Interviewer: The target is an SCP2 domain-containing protein from Actinomycetota.

Target sequence: MALSSEQMYDVVGELFDAFMDDPKMVSTARKTNIIMQYNFFDPTVKITIDGTVDPPTITYGDTDLKPAVTISMQGKVAHQFMMGKANAADLFMKKKIKVAPVSQAMKYIKLVPMFLGLLKRYPEVLKEKGLEEEGRQWLSEA

Starting minibinder: NDSFKVLLPIAGEVQDVYLRNDKPVSPETIKKIRKRFEEAYKIVNDEEKEILDSFEEIFDEAVQ

Predicted complex (target, then binder):
């Protein structure tokens, strides 16, 4: 059973908020000097990182900010990725992740090292919020 | 010729190694990934070398 948008924001929000508490990650986001947006579908989740301001900001949900790079995927794909069951290369090659504009695909690769430590936390945060079983069931759905 | 085509497999392989929880990475796998890094460093520009350095740091930590 898929998590709801509210559940996903609760889990993912904790991860991205922790990102903003890490000076190395904040510095890296600022150095990008772009606005990036992650879009999940089914459920709908929007996460916008504004690296054009100091300190960078994160916005959850709808925003008037205009991203320079958008990374889009199905919610189950995002879940598989964050559970460590799919990797960035496979997802891109199989067109499960869409980077728009495609000319910015290198920005997708550049950010992977920055997020890997946080991604180890995703299964832990699911457990802490009582969503471990729901996460496991969602992972088994094709 | 295309730095993206070289960096993408490295990103996937390092991610797989880093996020695995249960078992040590085989020496054969370490050698394969090290060779990919060697070949990538010969191809990429200076900015892309910084990306490779970031991945290699993570990889080194993961295989200790």
């Amino acid at each position: 059973m898929a998590l709801s948008s509210e559940q996903m924001y609760d889990v993912v929000g904790e991860l991205f908020d922790a990102f903003m508490d890490d000076p190395k990650m904040v510095s890296t986001a600022r150095k990008t000097n772009i606005i990036m947006q992650y879009n999940f579908f089914d459920p709908t989740v929007k996460i916008t990182i504004d690296g054009t301001v100091d300190p960078p900001t994160i916005t959850y949900g709808d925003t008037d900010l205009k991203p320079a790079v958008t990374i889009s995927m199905q919610g189950k794909v995002a879940h598989q990725f964050m559970m460590g069951k799919a990797n960035a290369a496979d997802l891109f090659m199989k067109k499960k992740i869409k980077v728009a504009p495609v000319s910015q695909a290198m920005k997708y690769i550049k950010l992977v090292p920055m997020f890997l430590g946080l991604l180890k936390r995703y299964p832990e945060v699911l457990k802490e919020k009582g969503l471990e079983e729901e996460g496991r069931q969602w992972l088994s759905e094709a | 010729n295309d730095s993206f085509k070289v960096l993408l497999p490295i990103a996937g392989e390092v991610q797989d190694v880093y996020l695995r929880n249960d078992k040590p990475v085989s020496p054969e796998t370490i050698k394969k990934i090290r060779k990919r890094f060697e070949e990538a460093y010969k191809i990429v520009n200076d900015e892309e070398k910084e990306i490779l350095d970031s991945f290699e740091e993570i990889f080194d930590e993961a295989v200790q």

Every structure here is a prediction, and every binding outcome is inferred from those structures, with nothing measured.

The first variant gives the binder L7A, L8S and E47D. What happens?

Designer: Computed binding goes down, and no reliable complex emerges. The starting leucines, on the binder's first helix, cover the target's F92, M93, M106 and I109, while binder E47 forms a salt bridge with target K110. Shorter side chains probably reach these partners poorly.

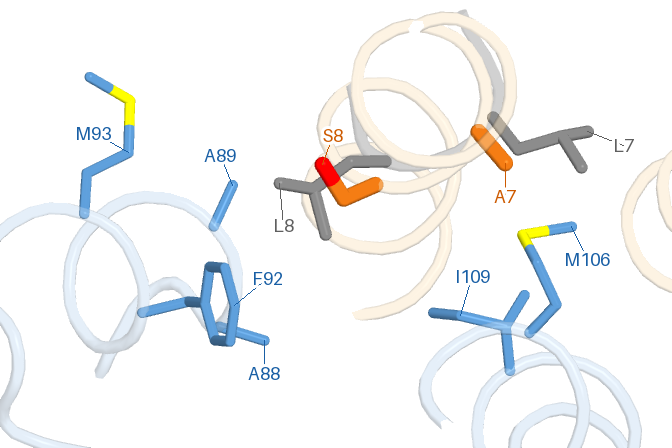
L8S and L7A near target F92, M93, M106 and I109, with old side chains gray, new ones orange and target residues blue. Here and below, any dashes link polar atoms that lie close in one sampled model; some don't hold up in repeat predictions, and the text doesn't count them.

Interviewer: What about L7P, L8Y and A11I?

Designer: Predicted affinity decreases, again without a dependable placement. Proline can disrupt a helix, and tyrosine brings a bulky ring to the target's F92 and M93. Isoleucine enlarges a side chain that only grazed target I109. Their effects can't be separated.

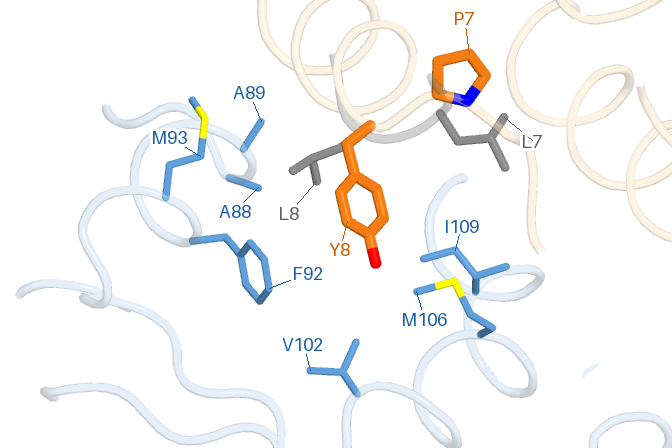
L8Y and L7P beside target F92, M93, M106 and I109.

Interviewer: And L8Y with Q15W and I58M?

Designer: That is computed to be strongly unfavorable, with the new contacts uncertain. Binder Q15 lies against target F81 and L116 and hydrogen-bonds to the backbone of A86 and A88, so tryptophan may crowd a snug site. Binder I58, on the third helix, originally meets target P113 and L116.

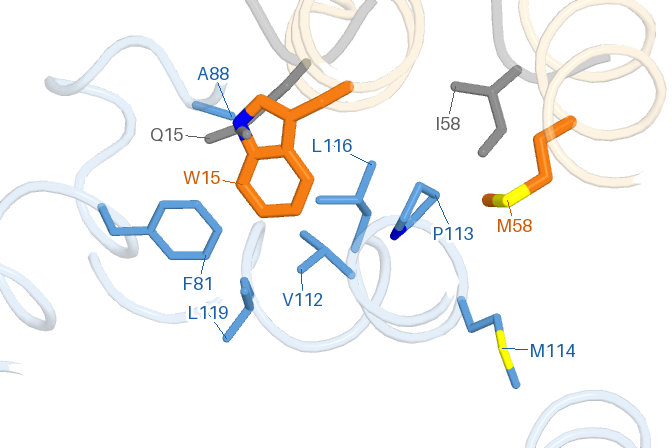
Q15W and I58M with target F81, A88, P113 and L116.

Interviewer: Next come F4I, G12A and E47V.

Designer: Computed binding goes down sharply, and the binder finds no convincing position. Its F4 had rested on target F92, A105, M106 and I109. Valine cannot pair with target K110, and alanine adds bulk near target N87 and A89, but no single replacement can be blamed.

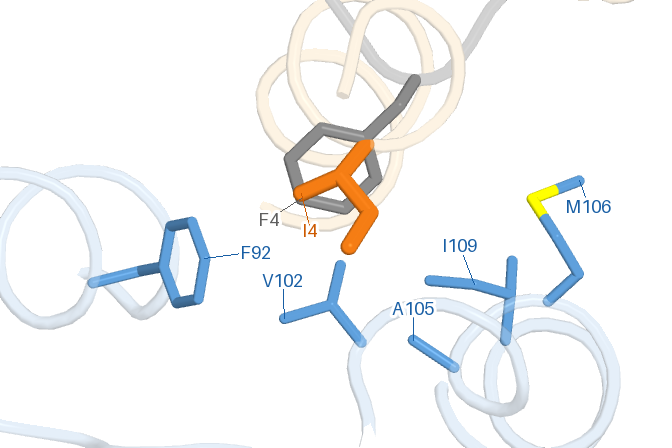
F4I near target F92, A105, M106 and I109.

Interviewer: How do A11M, I51T and S54D fare?

Designer: Predicted affinity increases, making this the running best. Where alanine hardly reached the target, methionine meets its A88 and V112, plausibly filling a hydrophobic gap. Binder D54 keeps serine's contact with target P113, adds M114 and forms a salt bridge with K24. Binder T51 touches target K110 more lightly than isoleucine did. All three carry forward and share the credit.

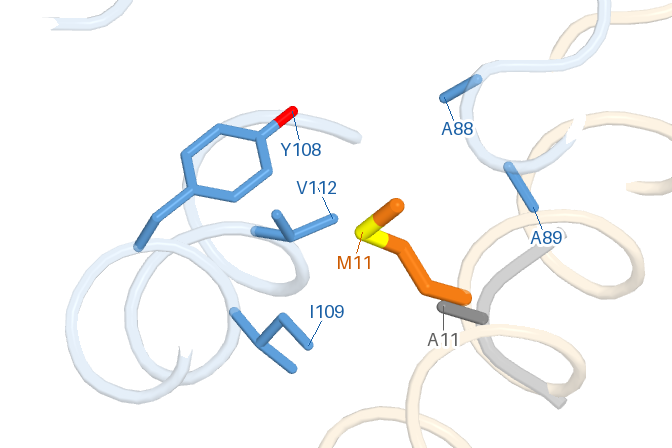
A11M among target A88, Y108, I109 and V112.

Interviewer: On that background, what do F4W, D54L and E61K do?

Designer: Computed binding goes down. Tryptophan keeps the target's F92, A105 and M106 but loses I109. Leucine retains target P113 while giving up M114 and the K24 salt bridge. Binder position 61 stays clear of the target either way.

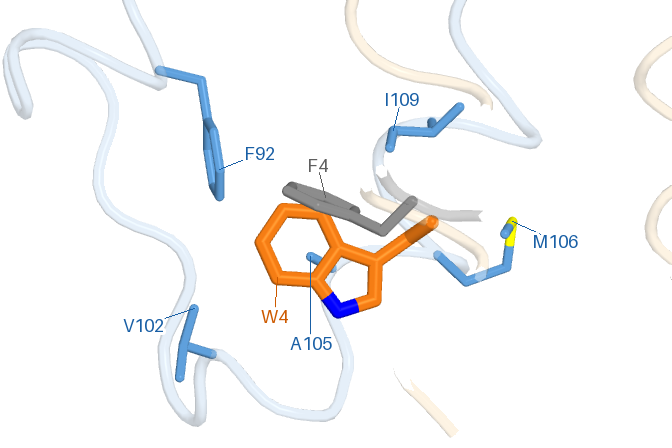
F4W beside target F92, A105, M106 and I109.

Interviewer: Suppose F4W and D54L come with K5L instead.

Designer: This too is computed to be unfavorable. Tryptophan now keeps all of phenylalanine's partners, and binder position 5 has no lasting contact before or after. Leucine again loses target K24 and M114, and binder G12 loses a backbone hydrogen bond to target N87. An acid may suit position 54 better, though tryptophan could also be responsible.

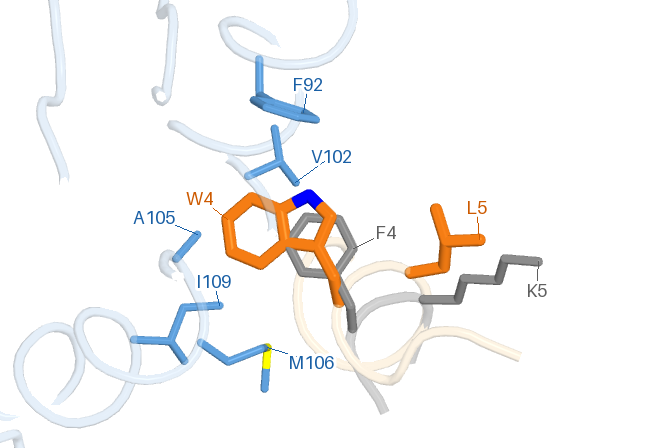
F4W and K5L with target F92, M106 and I109.

Interviewer: What about D16Y, E47W and E48Y?

Designer: Predicted affinity decreases steeply, leaving no trustworthy arrangement. Binder D16 had hydrogen-bonded to target N87, E47 had paired with target K110, and E48 had brushed target M106. Large aromatic rings probably substitute poorly for those polar links.

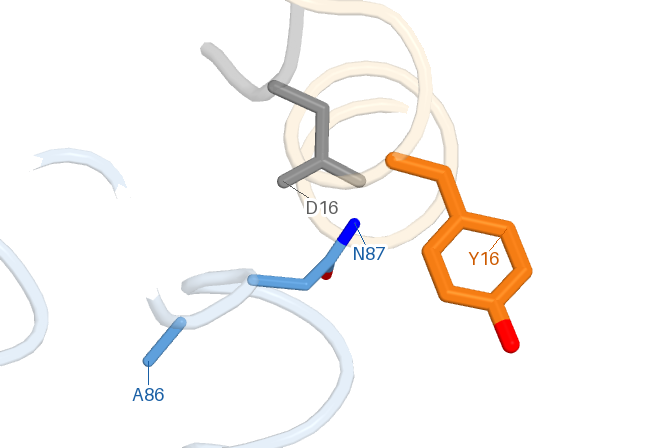
D16Y, overlaid on the running best's pose, near target A86 and N87.

Interviewer: And L7H, D22N and E47Y?

Designer: Computed binding goes down a long way, with the docking unresolved. Histidine puts a polar ring where leucine met target M106 and I109, and tyrosine removes the charge facing target K110. Binder D22, in a loop, had no stable contact, so I suspect the other replacements more.

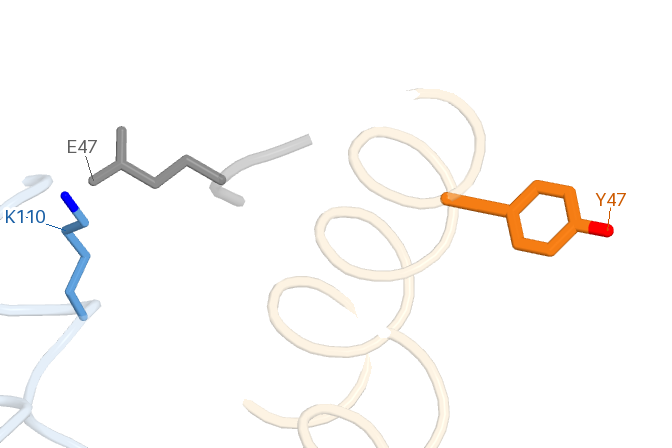
E47Y, overlaid on the running best's pose, beside target K110.

Interviewer: The next variant has Y18I, F55M and I58F.

Designer: It is computed to be unfavorable. Isoleucine at 18 keeps target L116 but loses G117 and K120. Methionine at 55 keeps target P113 but loses I109 and V112. Phenylalanine at 58 trades target L116 for M25. The original rings at 18 and 55 seem to cover this helix more fully.

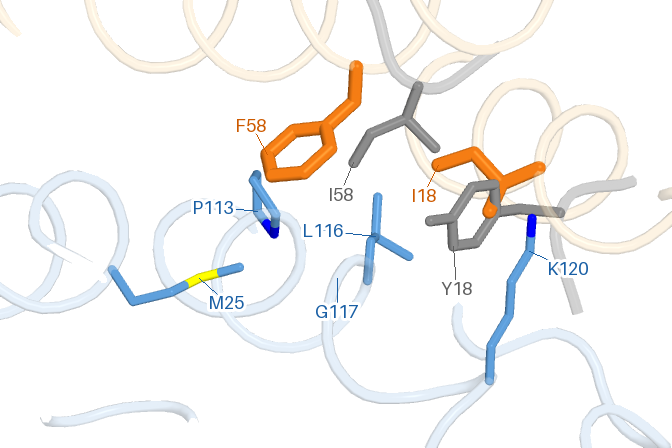
Y18I and I58F among target M25, P113, L116, G117 and K120.

Interviewer: What happens with K5L, D16I and E38D?

Designer: Predicted affinity decreases greatly, and the binding geometry is uncertain. Of these binder positions, only 16 had a consistent contact, with target N87. Isoleucine's side chain cannot hydrogen-bond, which is a plausible cause, though the others might affect the binder's fold.

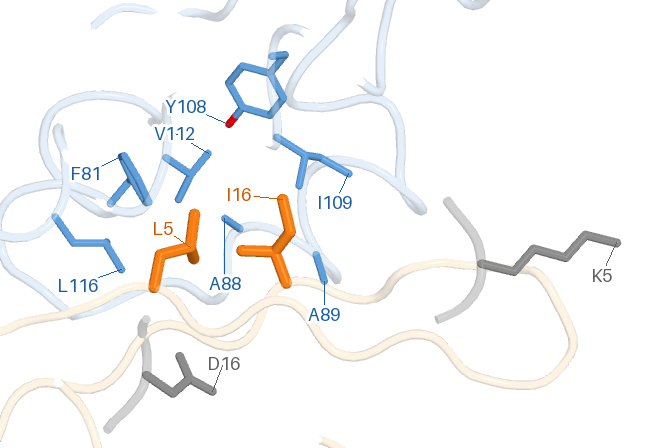
D16I and K5L, overlaid on the running best's pose, with target F81, A88, A89 and I109.

Interviewer: How about F4I, L7M and D54E?

Designer: Computed binding goes up substantially, and this becomes the running best. Isoleucine leaves the target's F92 and I109 for V102 and S103, keeping A105 and M106. Methionine at 7 holds leucine's partners, target M106 and I109. Binder M11 gives up target A88 and gains F92 and I109, while binder D16 now hydrogen-bonds to the A88 backbone.

Glutamate keeps target P113 but loses M114 and the K24 salt bridge, so that bridge looks dispensable. The gain may come from the first helix settling differently. F4I also appeared in a losing variant, so its companions evidently matter.

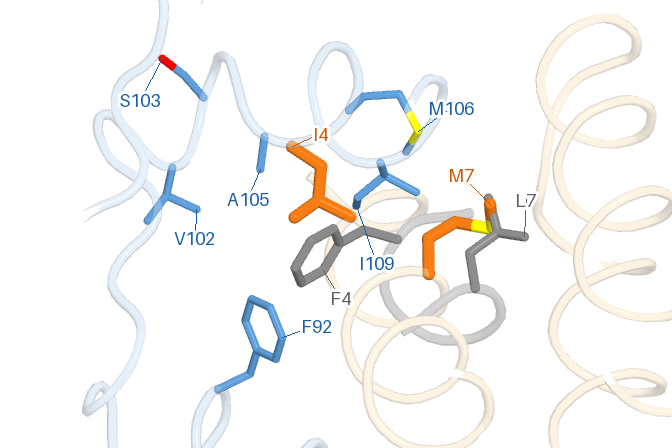
F4I and L7M against target F92, V102, S103, M106 and I109.

Interviewer: From there, what do S3A, M11A and E54D do?

Designer: They are computed to be highly unfavorable. Methionine had nestled among target F92, Y108, I109 and V112, and alanine holds none of them. Binder position 3 still just skims target M106. Aspartate restores the salt bridge to target K24, apparently too little to offset the lost hydrophobic contact.

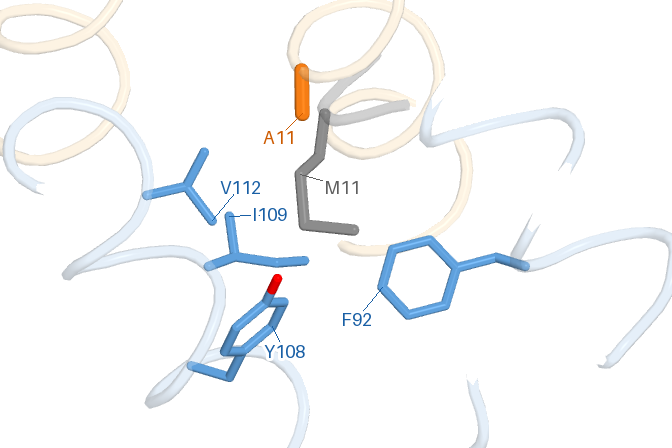
M11A facing target F92, Y108, I109 and V112.

Interviewer: And M11E, E47R and I58L?

Designer: Predicted affinity decreases markedly, with no credible complex. Glutamate would put a charge into methionine's hydrophobic site, and arginine would face the like-charged target K110. Either seems more disruptive than leucine beside target P113 and L116.

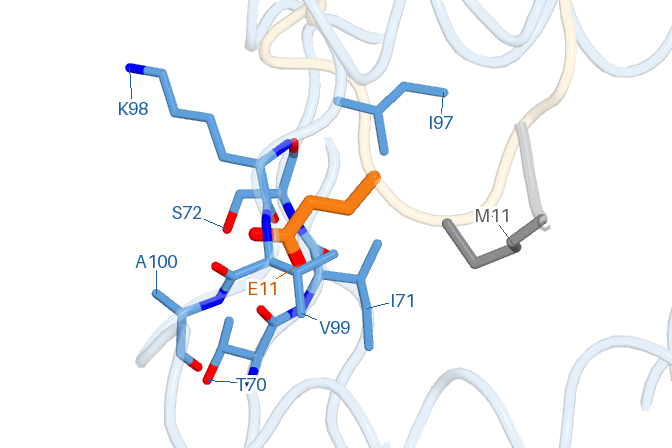
M11E, overlaid on the running best's pose, with target T70, I71, S72 and I97 to A100.

Interviewer: What about I4E, M7L and N21L?

Designer: Computed binding goes down heavily, and the placement is unreliable. Glutamate brings charge toward target V102 and M106, while position 7 returns to leucine. Binder N21, in the loop after the first helix, had hydrogen-bonded to target M83, G84 and K85. Leucine cannot replace its side-chain bonds.

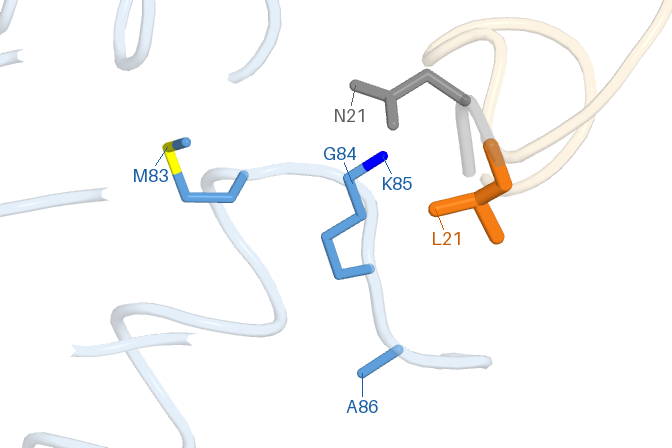
N21L beside target M83, G84, K85 and A86.

Interviewer: Now take M11A, E13D and N21D.

Designer: Here too predicted affinity decreases sharply. Alanine only grazes target I109, and position 13 loses a faint contact with target A89. Aspartate at 21 lets go of target M83, G84 and K85, perhaps because it lacks asparagine's hydrogen-bond donor.

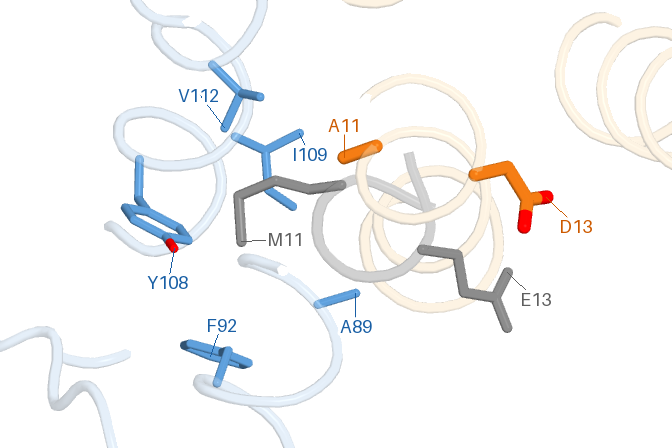
M11A and E13D near target A89, F92, Y108, I109 and V112.

Interviewer: And Q15I, D16M and N21T?

Designer: The combination is computed to be very unfavorable. Isoleucine keeps glutamine's contacts with target F81, V112 and L116. However, methionine loses the hydrogen bond to target A88, and threonine abandons the target's M83 to K85. Binder M11 also slips off target F92 and Y108. A new salt bridge from binder D22 to target K85 apparently doesn't compensate.

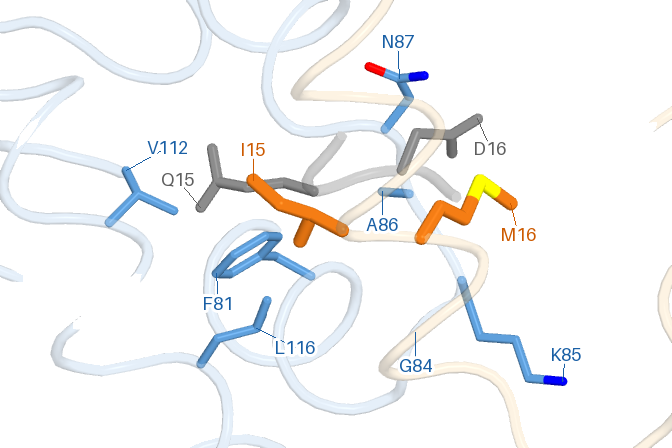
Q15I and D16M among target F81, A86, N87, V112 and L116.

Interviewer: Which design comes out best overall?

Designer: The one carrying F4I, L7M, A11M, I51T and S54E. Its predicted affinity is far above the start's, and its interface is modelled with confidence.

Final sequence: NDSIKVMLPIMGEVQDVYLRNDKPVSPETIKKIRKRFEEAYKIVNDEEKETLDEFEEIFDEAVQ

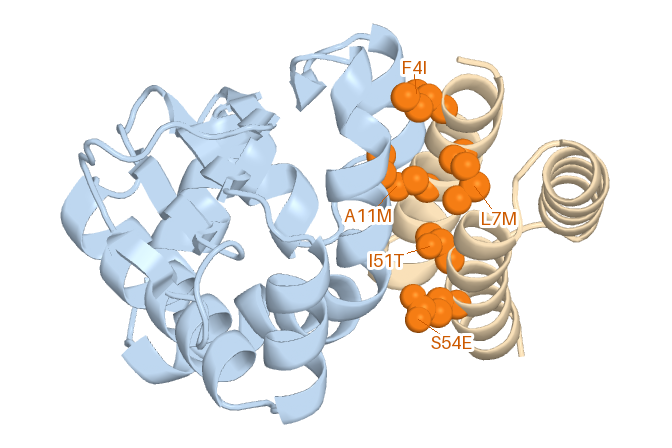
The whole final complex, with the target pale blue, the binder pale orange and side chains that differ from the start as orange spheres.

Interviewer: What does this target want from a binder?

Designer: The predictions favor hydrophobic side chains at binder positions 4, 7, 8 and 11, covering the target's F92 and its V102 to V112 stretch. A long, flexible methionine at 11 looks especially useful. Binder Q15, Y18, L19, F55 and I58 extend that coverage over target F81, P113, L116 and K120.

Around this patch, they favor polar partners: binder D16 for the target's A88 backbone, N21 for its M83 to K85, and E47 for its K110. Glutamate suits binder position 54 even without a salt bridge.

They disfavor shrinking or charging the hydrophobic positions, putting proline in the first helix, replacing the rings at 18 and 55, and swapping those polar partners for greasy or bulky residues. Because replacements always come in groups, each single-position preference remains an inference.